# A nanobody against a RelE/ParE family toxin

The target was a type II toxin-antitoxin system RelE/ParE family toxin from a Chloroflexota bacterium.

Target sequence: MKPLIRFRVEARLDIQEAYDWYEERLQGIGDRFLAAVDQCIDRVAANPSGFPTVYADVRRALLQRFPYSVLYRVEGDFITVLGCFHGRRDPRTSEERR

Starting nanobody, numbered sequentially along the chain: QVQLQESGGGLVQPGGSLRLSCIASGRTSGITAFGWFRQVPGKERTFVSGIILRNGKAYYVNSVKGRFTISRDRAKNTVYLQMNSLKPEDTAVYYCAASNRREFREYWGQGTQVTVSS

A model of the two together, with the target as the first chain:
Amino acid sequence: MKPLIRFRVEARLDIQEAYDWYEERLQGIGDRFLAAVDQCIDRVAANPSGFPTVYADVRRALLQRFPYSVLYRVEGDFITVLGCFHGRRDPRTSEERR
Amino acid sequence: QVQLQESGGGLVQPGGSLRLSCIASGRTSGITAFGWFRQVPGKERTFVSGIILRNGKAYYVNSVKGRFTISRDRAKNTVYLQMNSLKPEDTAVYYCAASNRREFREYWGQGTQVTVSS
Repeated sequence: MKPLIRFRVEARLDIQEAYDWYEERLQGIGDRFLAAVDQCIDRVAANPSGFPTVYADVRRALLQRFPYSVLYRVEGDFITVLGCFHGRRDPRTSEERR
Repeated sequence: QVQLQESGGGLVQPGGSLRLSCIASGRTSGITAFGWFRQVPGKERTFVSGIILRNGKAYYVNSVKGRFTISRDRAKNTVYLQMNSLKPEDTAVYYCAASNRREFREYWGQGTQVTVSS
């Protein structure tokens, strides 16, 4: 059974900010970024415990071809996406910087 | 604990405007962002707009860019969504959300109905 995916507010803002940044560089790259996010989430959904924890019950999955990571937590039947960060940032120490 | 109360929904004709309000109360000092989401029956809640409180930067899903504006009144702990040039596709229940990113906590209102039809 595949888990349901939920996005926190700031995860959506992270993704939209990255999308807008890439579109300012070249039209169309933002769509490729969104596809990479979707593919990453598919990999997380297929194996929710298969990615390393970064603190407590928060796990990190790297995007392919983009220097971003999806941070998530498994909450019962749901995977909750907590953020999408450039590089290898710790969510406790880097939410104020990009 | 944070409580959110939306208001301002209603019935409007295509091309019309509405202004949604969301008043935050309780322990609001830890909130780092506000967002507006919307939900159509039988579908998942989707992102509409958000604002980061530290720098005031606003974000919008592509389908509402240029038509919707998010803003806030710091003195009243209130977030607004000005919705112009409304389309039938904008019909949904609109939810206000507040986020505490440091603690990974999120708070939701009960929603306000927006209906765009002739």

All structures, and all judgments of whether binding rose, fell or held, were computed rather than measured.

## CDR3 and the CDR2 face

In trial 1, under Phe104Gly + Arg105Leu, the interface was predicted to become stronger. The binder's Phe104, in CDR3, had rested against the target's Tyr55, Leu82 and Pro91, whereas Gly104 and Leu105 only grazed target Arg8. Elsewhere, binder Ser99 gained a hydrogen bond to target Glu10, and binder Lys57 a salt bridge to target Glu17. A more flexible loop may have let the nanobody settle differently. This variant became the template, the best design so far and the base for further mutations.

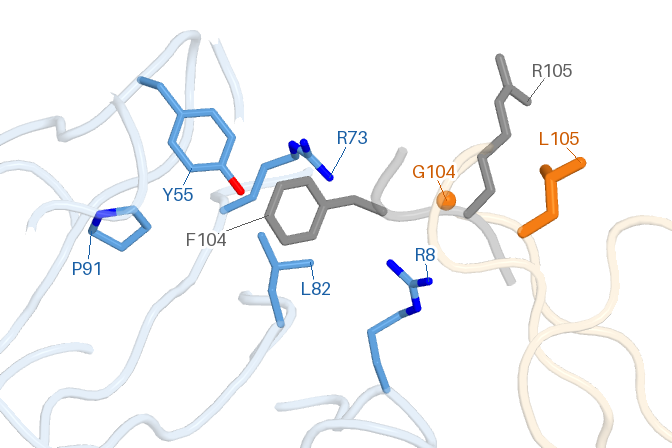
Phe104Gly + Arg105Leu near target Arg8, Tyr55, Leu82 and Pro91, with old side chains gray, new ones orange and target residues blue. Here and below, any dashes link polar atoms that lie close in one sampled model; the description keeps to bonds found in a majority of the models.

In trial 2, Ile52Glu + Tyr59Arg + Leu105Phe was predicted to impair binding severely. In CDR2, Ile52 and Tyr59 had both covered the target's Leu13, with the tyrosine also lying along Gln16 and Glu17. The variant could not be placed reliably, so its contacts were unknown. Two charges beside an exposed leucine plausibly made poor partners for it.

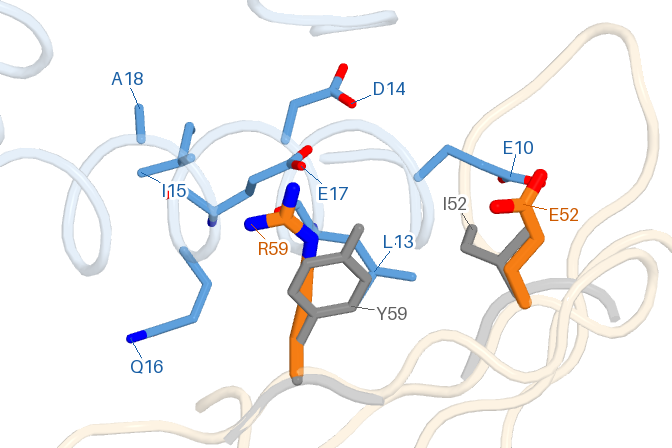
Tyr59Arg and Ile52Glu overlaid on the template's pose, near target Leu13, Gln16 and Glu17.

With Arg101Trp + Glu106Gln in place, in trial 3, predicted binding was far weaker than the template's. Binder Arg101 had lain against target Glu10, while binder Glu106 formed a salt bridge with target Arg8 and a hydrogen bond to the Val9 backbone. Both mutations removed a charge complementary to a target neighbor, but with no dependable model of the complex, neither could be singled out.

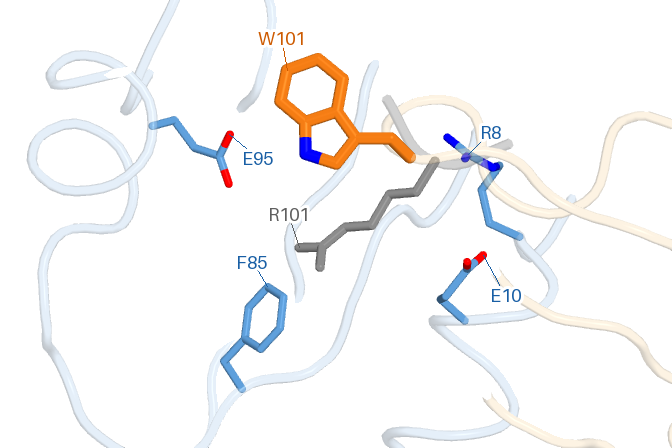
Arg101Trp overlaid on the template's pose, near target Arg8, Glu10 and Phe85.

In trial 4, Gly50Ser + Tyr59Leu + Arg101His produced much looser predicted binding than the template, and no clear binding mode. Leucine kept binder position 59 hydrophobic but lacked the flat ring that had spanned the target's Leu13, Gln16 and Glu17. Histidine, shorter than arginine and mostly neutral, may also have suited target Glu10 less well.

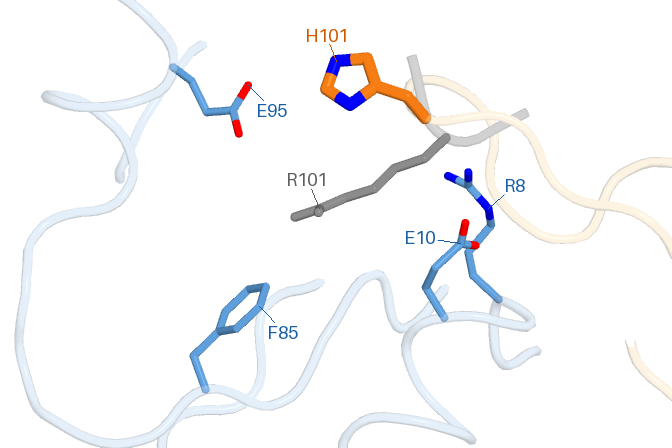
Arg101His overlaid on the template's pose, near target Arg8, Glu10 and Phe85.

Under Lys57Ile + Gly104Tyr + Glu106Tyr, in trial 5, the modelled interface became far weaker. Two salt bridges were no longer possible, from binder Lys57 to target Glu17 and from binder Glu106 to target Arg8. The variant's placement was uncertain, and the cost could have come from those losses or from fitting two new rings into CDR3.

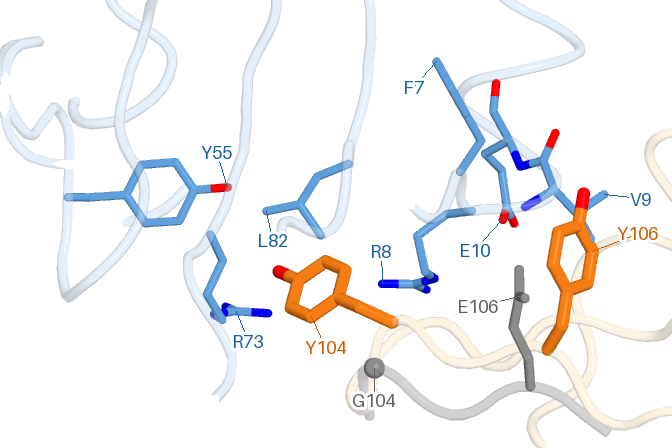
Glu106Tyr and Gly104Tyr overlaid on the template's pose, near target Phe7, Arg8 and Val9.

## Around the target's Val9 and Glu10

In trial 6, Gly50Ser + Ile52Ser + Ser99Arg was expected to impair binding greatly, and no trustworthy complex emerged. The binder's small Ser99 had sat against target Val9 while hydrogen-bonding to Glu10. Arginine might seem a natural partner for that glutamate, but it was probably too long for so close an approach. Ser52 also offered less hydrophobic surface to target Leu13.

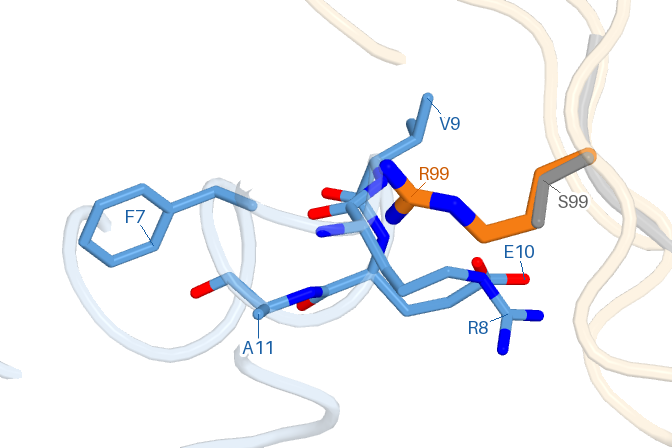
Ser99Arg overlaid on the template's pose, near target Arg8, Val9 and Glu10.

With Ile51Ser + Ile52Val + Ser99Gln in place, in trial 7, computed binding fell far below the template's. The two CDR2 mutations shortened side chains near target Leu13, while glutamine lengthened position 99. Glutamine can hydrogen-bond, so the result hinted that size mattered beside target Val9 and Glu10, although there was no reliable structure to check.

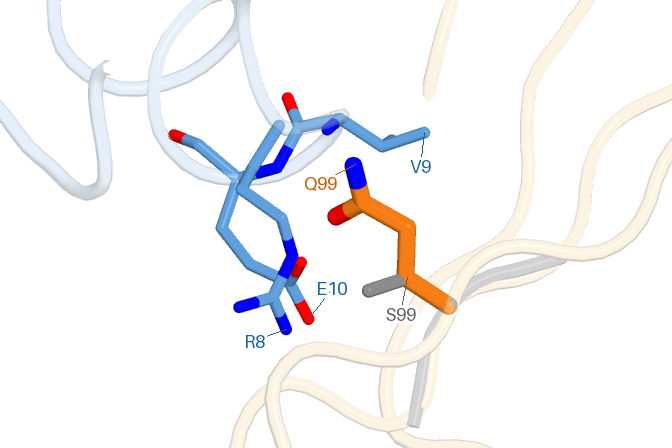
Ser99Gln overlaid on the template's pose, near target Arg8, Val9 and Glu10.

In trial 8, Ala33Lys + Gly104Trp gave looser predicted binding than the template, by a smaller margin. Ala33, in CDR1, had nestled against target Glu10, and Gly104 had only brushed target Arg8. The new arrangement was unresolved, but a long lysine may not have fitted where a methyl group had sufficed.

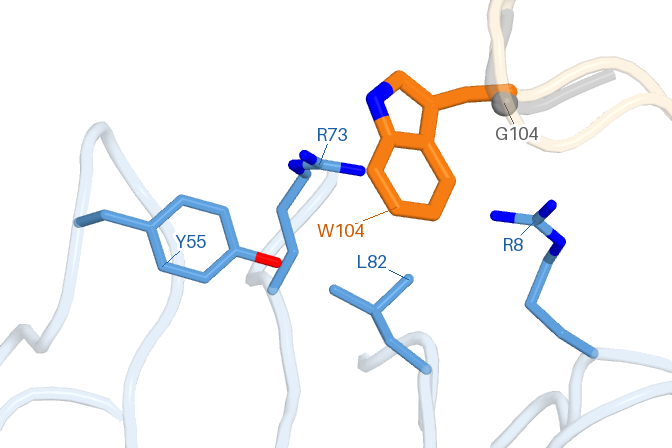
Gly104Trp overlaid on the template's pose, near target Arg8, Tyr55 and Leu82.

Under Ser99Phe + Asn100Tyr, in trial 9, the interface was predicted to weaken sharply, with no convincing placement. Binder Asn100 had made no consistent contact, so suspicion fell mainly on Phe99, which was bulky and could not reproduce serine's side-chain hydrogen bond to target Glu10. The template was still the design from trial 1.

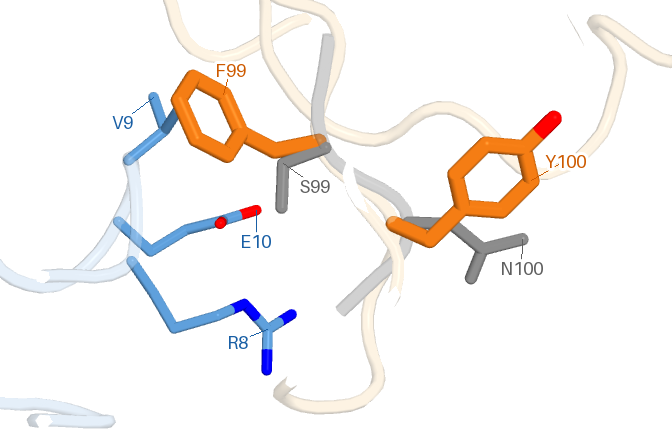
Ser99Phe + Asn100Tyr overlaid on the template's pose, near target Arg8, Val9 and Glu10.

## Position 52 and the CDR3 side chains

In trial 10, Ile52Tyr + Glu106Ile was predicted to improve binding greatly. Tyr52 kept isoleucine's contact with target Leu13, reached Glu10, and hydrogen-bonded to both the side chain and backbone of Asp14. Ile106 only skimmed target Phe7 and Val9, giving up the Arg8 salt bridge but also removing a negative charge from beside target Glu10. Either the new bonds or the relieved repulsion could have explained the gain. The variant became the template.

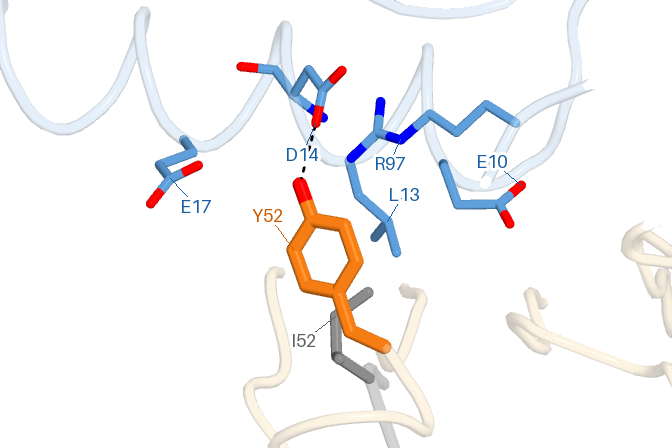
Ile52Tyr near target Glu10, Leu13 and Asp14.

With Tyr52Asn + Ser99Asp + Gly104Asp in place, in trial 11, predicted binding was stronger than the template's. Asn52 surrendered the tyrosine's hydrogen bonds and hardly reached target Leu13. However, Asp99 formed a salt bridge with target Arg8 and hydrogen bonds to the backbone of Val9 and Glu10, while Asp104 bridged to target Arg8 and Arg73. A short carboxylate is well suited to accepting bonds from backbone amides at the start of a helix. These gains apparently outweighed the losses and the nearby negative charges of target Glu10 and Glu75. All three mutations were carried forward.

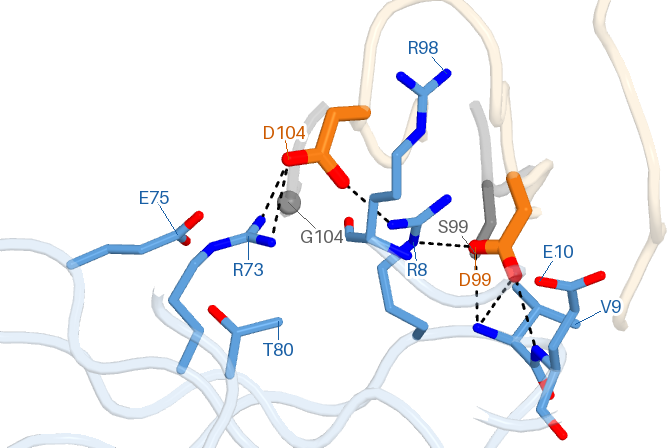
Ser99Asp and Gly104Asp near target Arg8, Val9, Glu10 and Arg73.

In trial 12, Arg101Lys + Asp104Phe produced predicted binding equivalent to the template's. Lys101 lost arginine's contacts with target Glu96. Phe104 exchanged two salt bridges for packing against target Arg73, Glu75 and Arg98, plus a backbone hydrogen bond to Arg8, and binder Arg54 gained a salt bridge to target Glu96. The changes seemed to cancel, and position 104 evidently had room for a ring. The template was retained.

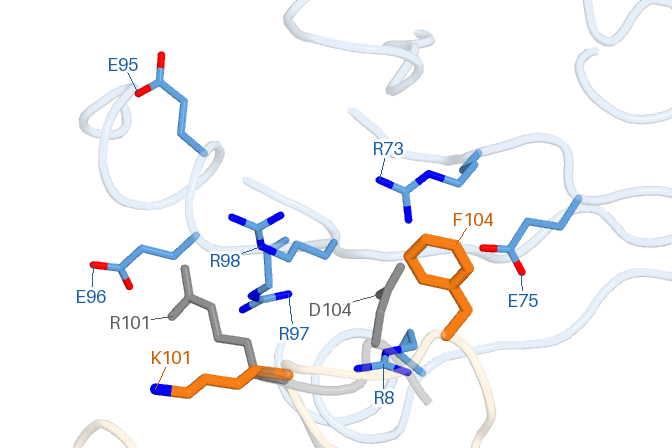
Arg101Lys + Asp104Phe near target Arg8, Arg73, Glu96 and Arg98.

## CDR1 and the edges of the interface

Under Phe34Val + Leu105Lys + Ile106Leu, in trial 13, the modelled interface became stronger. All three new side chains made only glancing contact around the target's Phe7, Arg8 and Val9, which did little to explain the gain. The effect may have been indirect, since framework Phe37 now leaned on target Val9, framework Asn62 hydrogen-bonded to target Tyr19, and binder Arg101 reached target Arg97. This became the template.

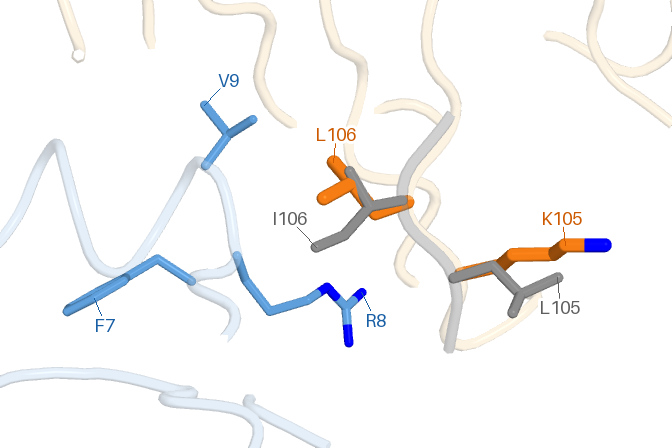
Ile106Leu and Leu105Lys near target Phe7, Arg8 and Val9.

In trial 14, Gly35Leu + Tyr59Phe + Leu106Phe was predicted to impair binding severely, leaving the complex undefined. Binder Gly35 and Leu106 had both lain at the margin of target Val9, so enlarging them may have crowded it or disturbed the nanobody's own packing. The mutation at 59 removed only a hydroxyl from the ring over target Leu13.

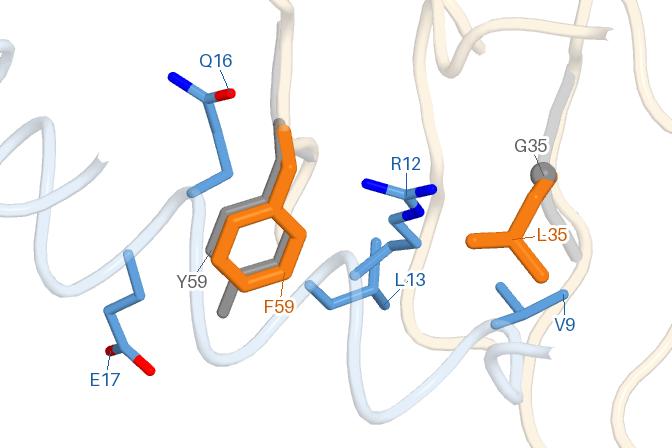
Tyr59Phe and Gly35Leu overlaid on the template's pose, near target Val9, Leu13 and Gln16.

With Asn52Ile + Asp99Ile in place, in trial 15, expected binding was far weaker than the template's, and no reliable arrangement was found. Isoleucine had been accommodated at 52 in earlier templates, making position 99 the likelier cause. A branched hydrocarbon there could replace neither the salt bridge to target Arg8 nor the hydrogen bonds to the Val9 and Glu10 backbone.

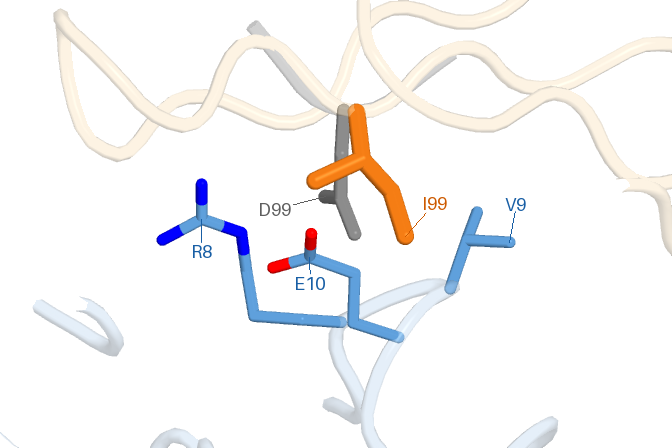
Asp99Ile overlaid on the template's pose, near target Arg8, Val9 and Glu10.

In trial 16, Asn52Gln + Tyr59Phe + Leu106Gly gave about the same predicted binding as the template, which was kept. Phe59 covered target Leu13, Gln16 and Glu17 as tyrosine had, while Gln52 and Gly106 remained peripheral. The hydroxyl at 59 therefore looked dispensable, which pointed to Gly35Leu or Leu106Phe as the source of the loss in trial 14.

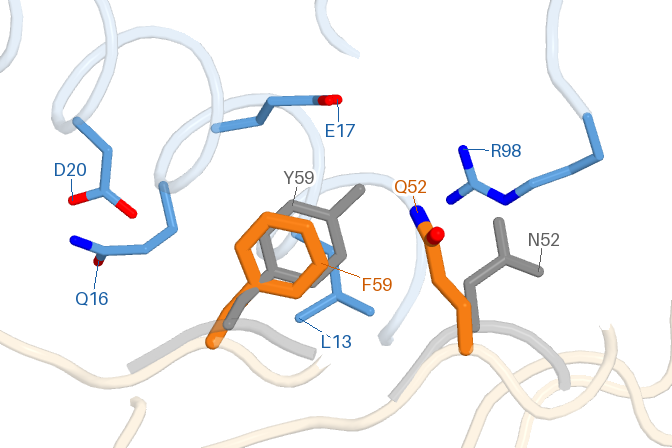
Tyr59Phe and Asn52Gln near target Leu13, Gln16 and Glu17.

Under Val34Met + Lys105Ile, in trial 17, the interface was predicted to become weaker. Like their predecessors, Met34 only brushed target Val9 and Ile105 target Arg8. Binder Arg101 lost its packing against target Glu96 while binder Leu106 moved onto target Arg8, but these shifts did not clearly account for the decline. The variant was set aside.

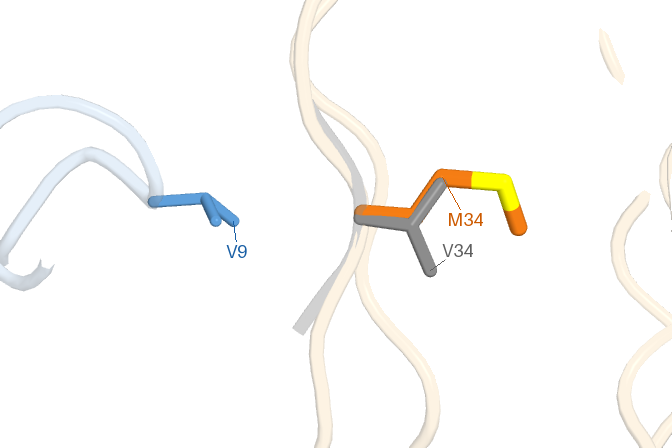
Val34Met near target Val9.

## The interface as a whole

The best design came from trial 13 and was predicted to bind far better than the start, with a confidently modelled interface. Its net mutations were Phe34Val + Ile52Asn + Ser99Asp + Phe104Asp + Arg105Lys + Glu106Leu.

Final sequence: QVQLQESGGGLVQPGGSLRLSCIASGRTSGITAVGWFRQVPGKERTFVSGINLRNGKAYYVNSVKGRFTISRDRAKNTVYLQMNSLKPEDTAVYYCAADNRREDKLYWGQGTQVTVSS

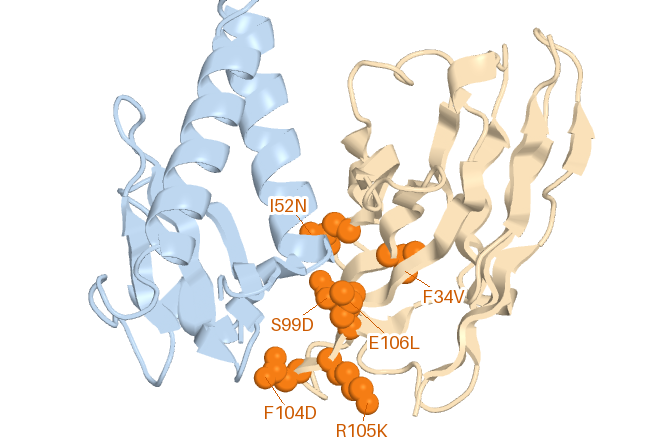
The final complex, with the target pale blue, the binder pale orange and side chains that differ from the start as orange spheres.

The predictions favored a binder that covered the target's helical surface from Val9 to Asp20 with aromatic rings. Framework Phe37 and Phe47 lay over target Val9, Arg12, Leu13 and Gln16, and either tyrosine or phenylalanine at 59 spanned target Leu13, Gln16 and Glu17. Polar contacts bordered this patch: binder Thr32 with target Glu10, Lys57 with Glu17, the Tyr60 backbone with Gln16, Asn62 with Tyr19, and Lys65 with Asp20. Most of these residues were never varied, so their importance was inferred from the models.

In CDR3, the predictions favored a short polar residue at 99, with the best design using aspartate to engage target Arg8 and the backbone of Val9 and Glu10. A positive residue suited 101, near target Glu10 and Glu96. Position 104 could meet the target's arginines through aspartate's charge or phenylalanine's packing. Position 106 accepted isoleucine, leucine or glycine, and 52 accepted tyrosine, asparagine or glutamine.

Every variant with a long or hydrophobic residue at 99, a non-aromatic one at 59, a ring at 101 or 106, or a larger residue at 33 or 35 was predicted to bind worse. Because those mutations always came with others, they were choices to avoid on present evidence, with none proven harmful alone.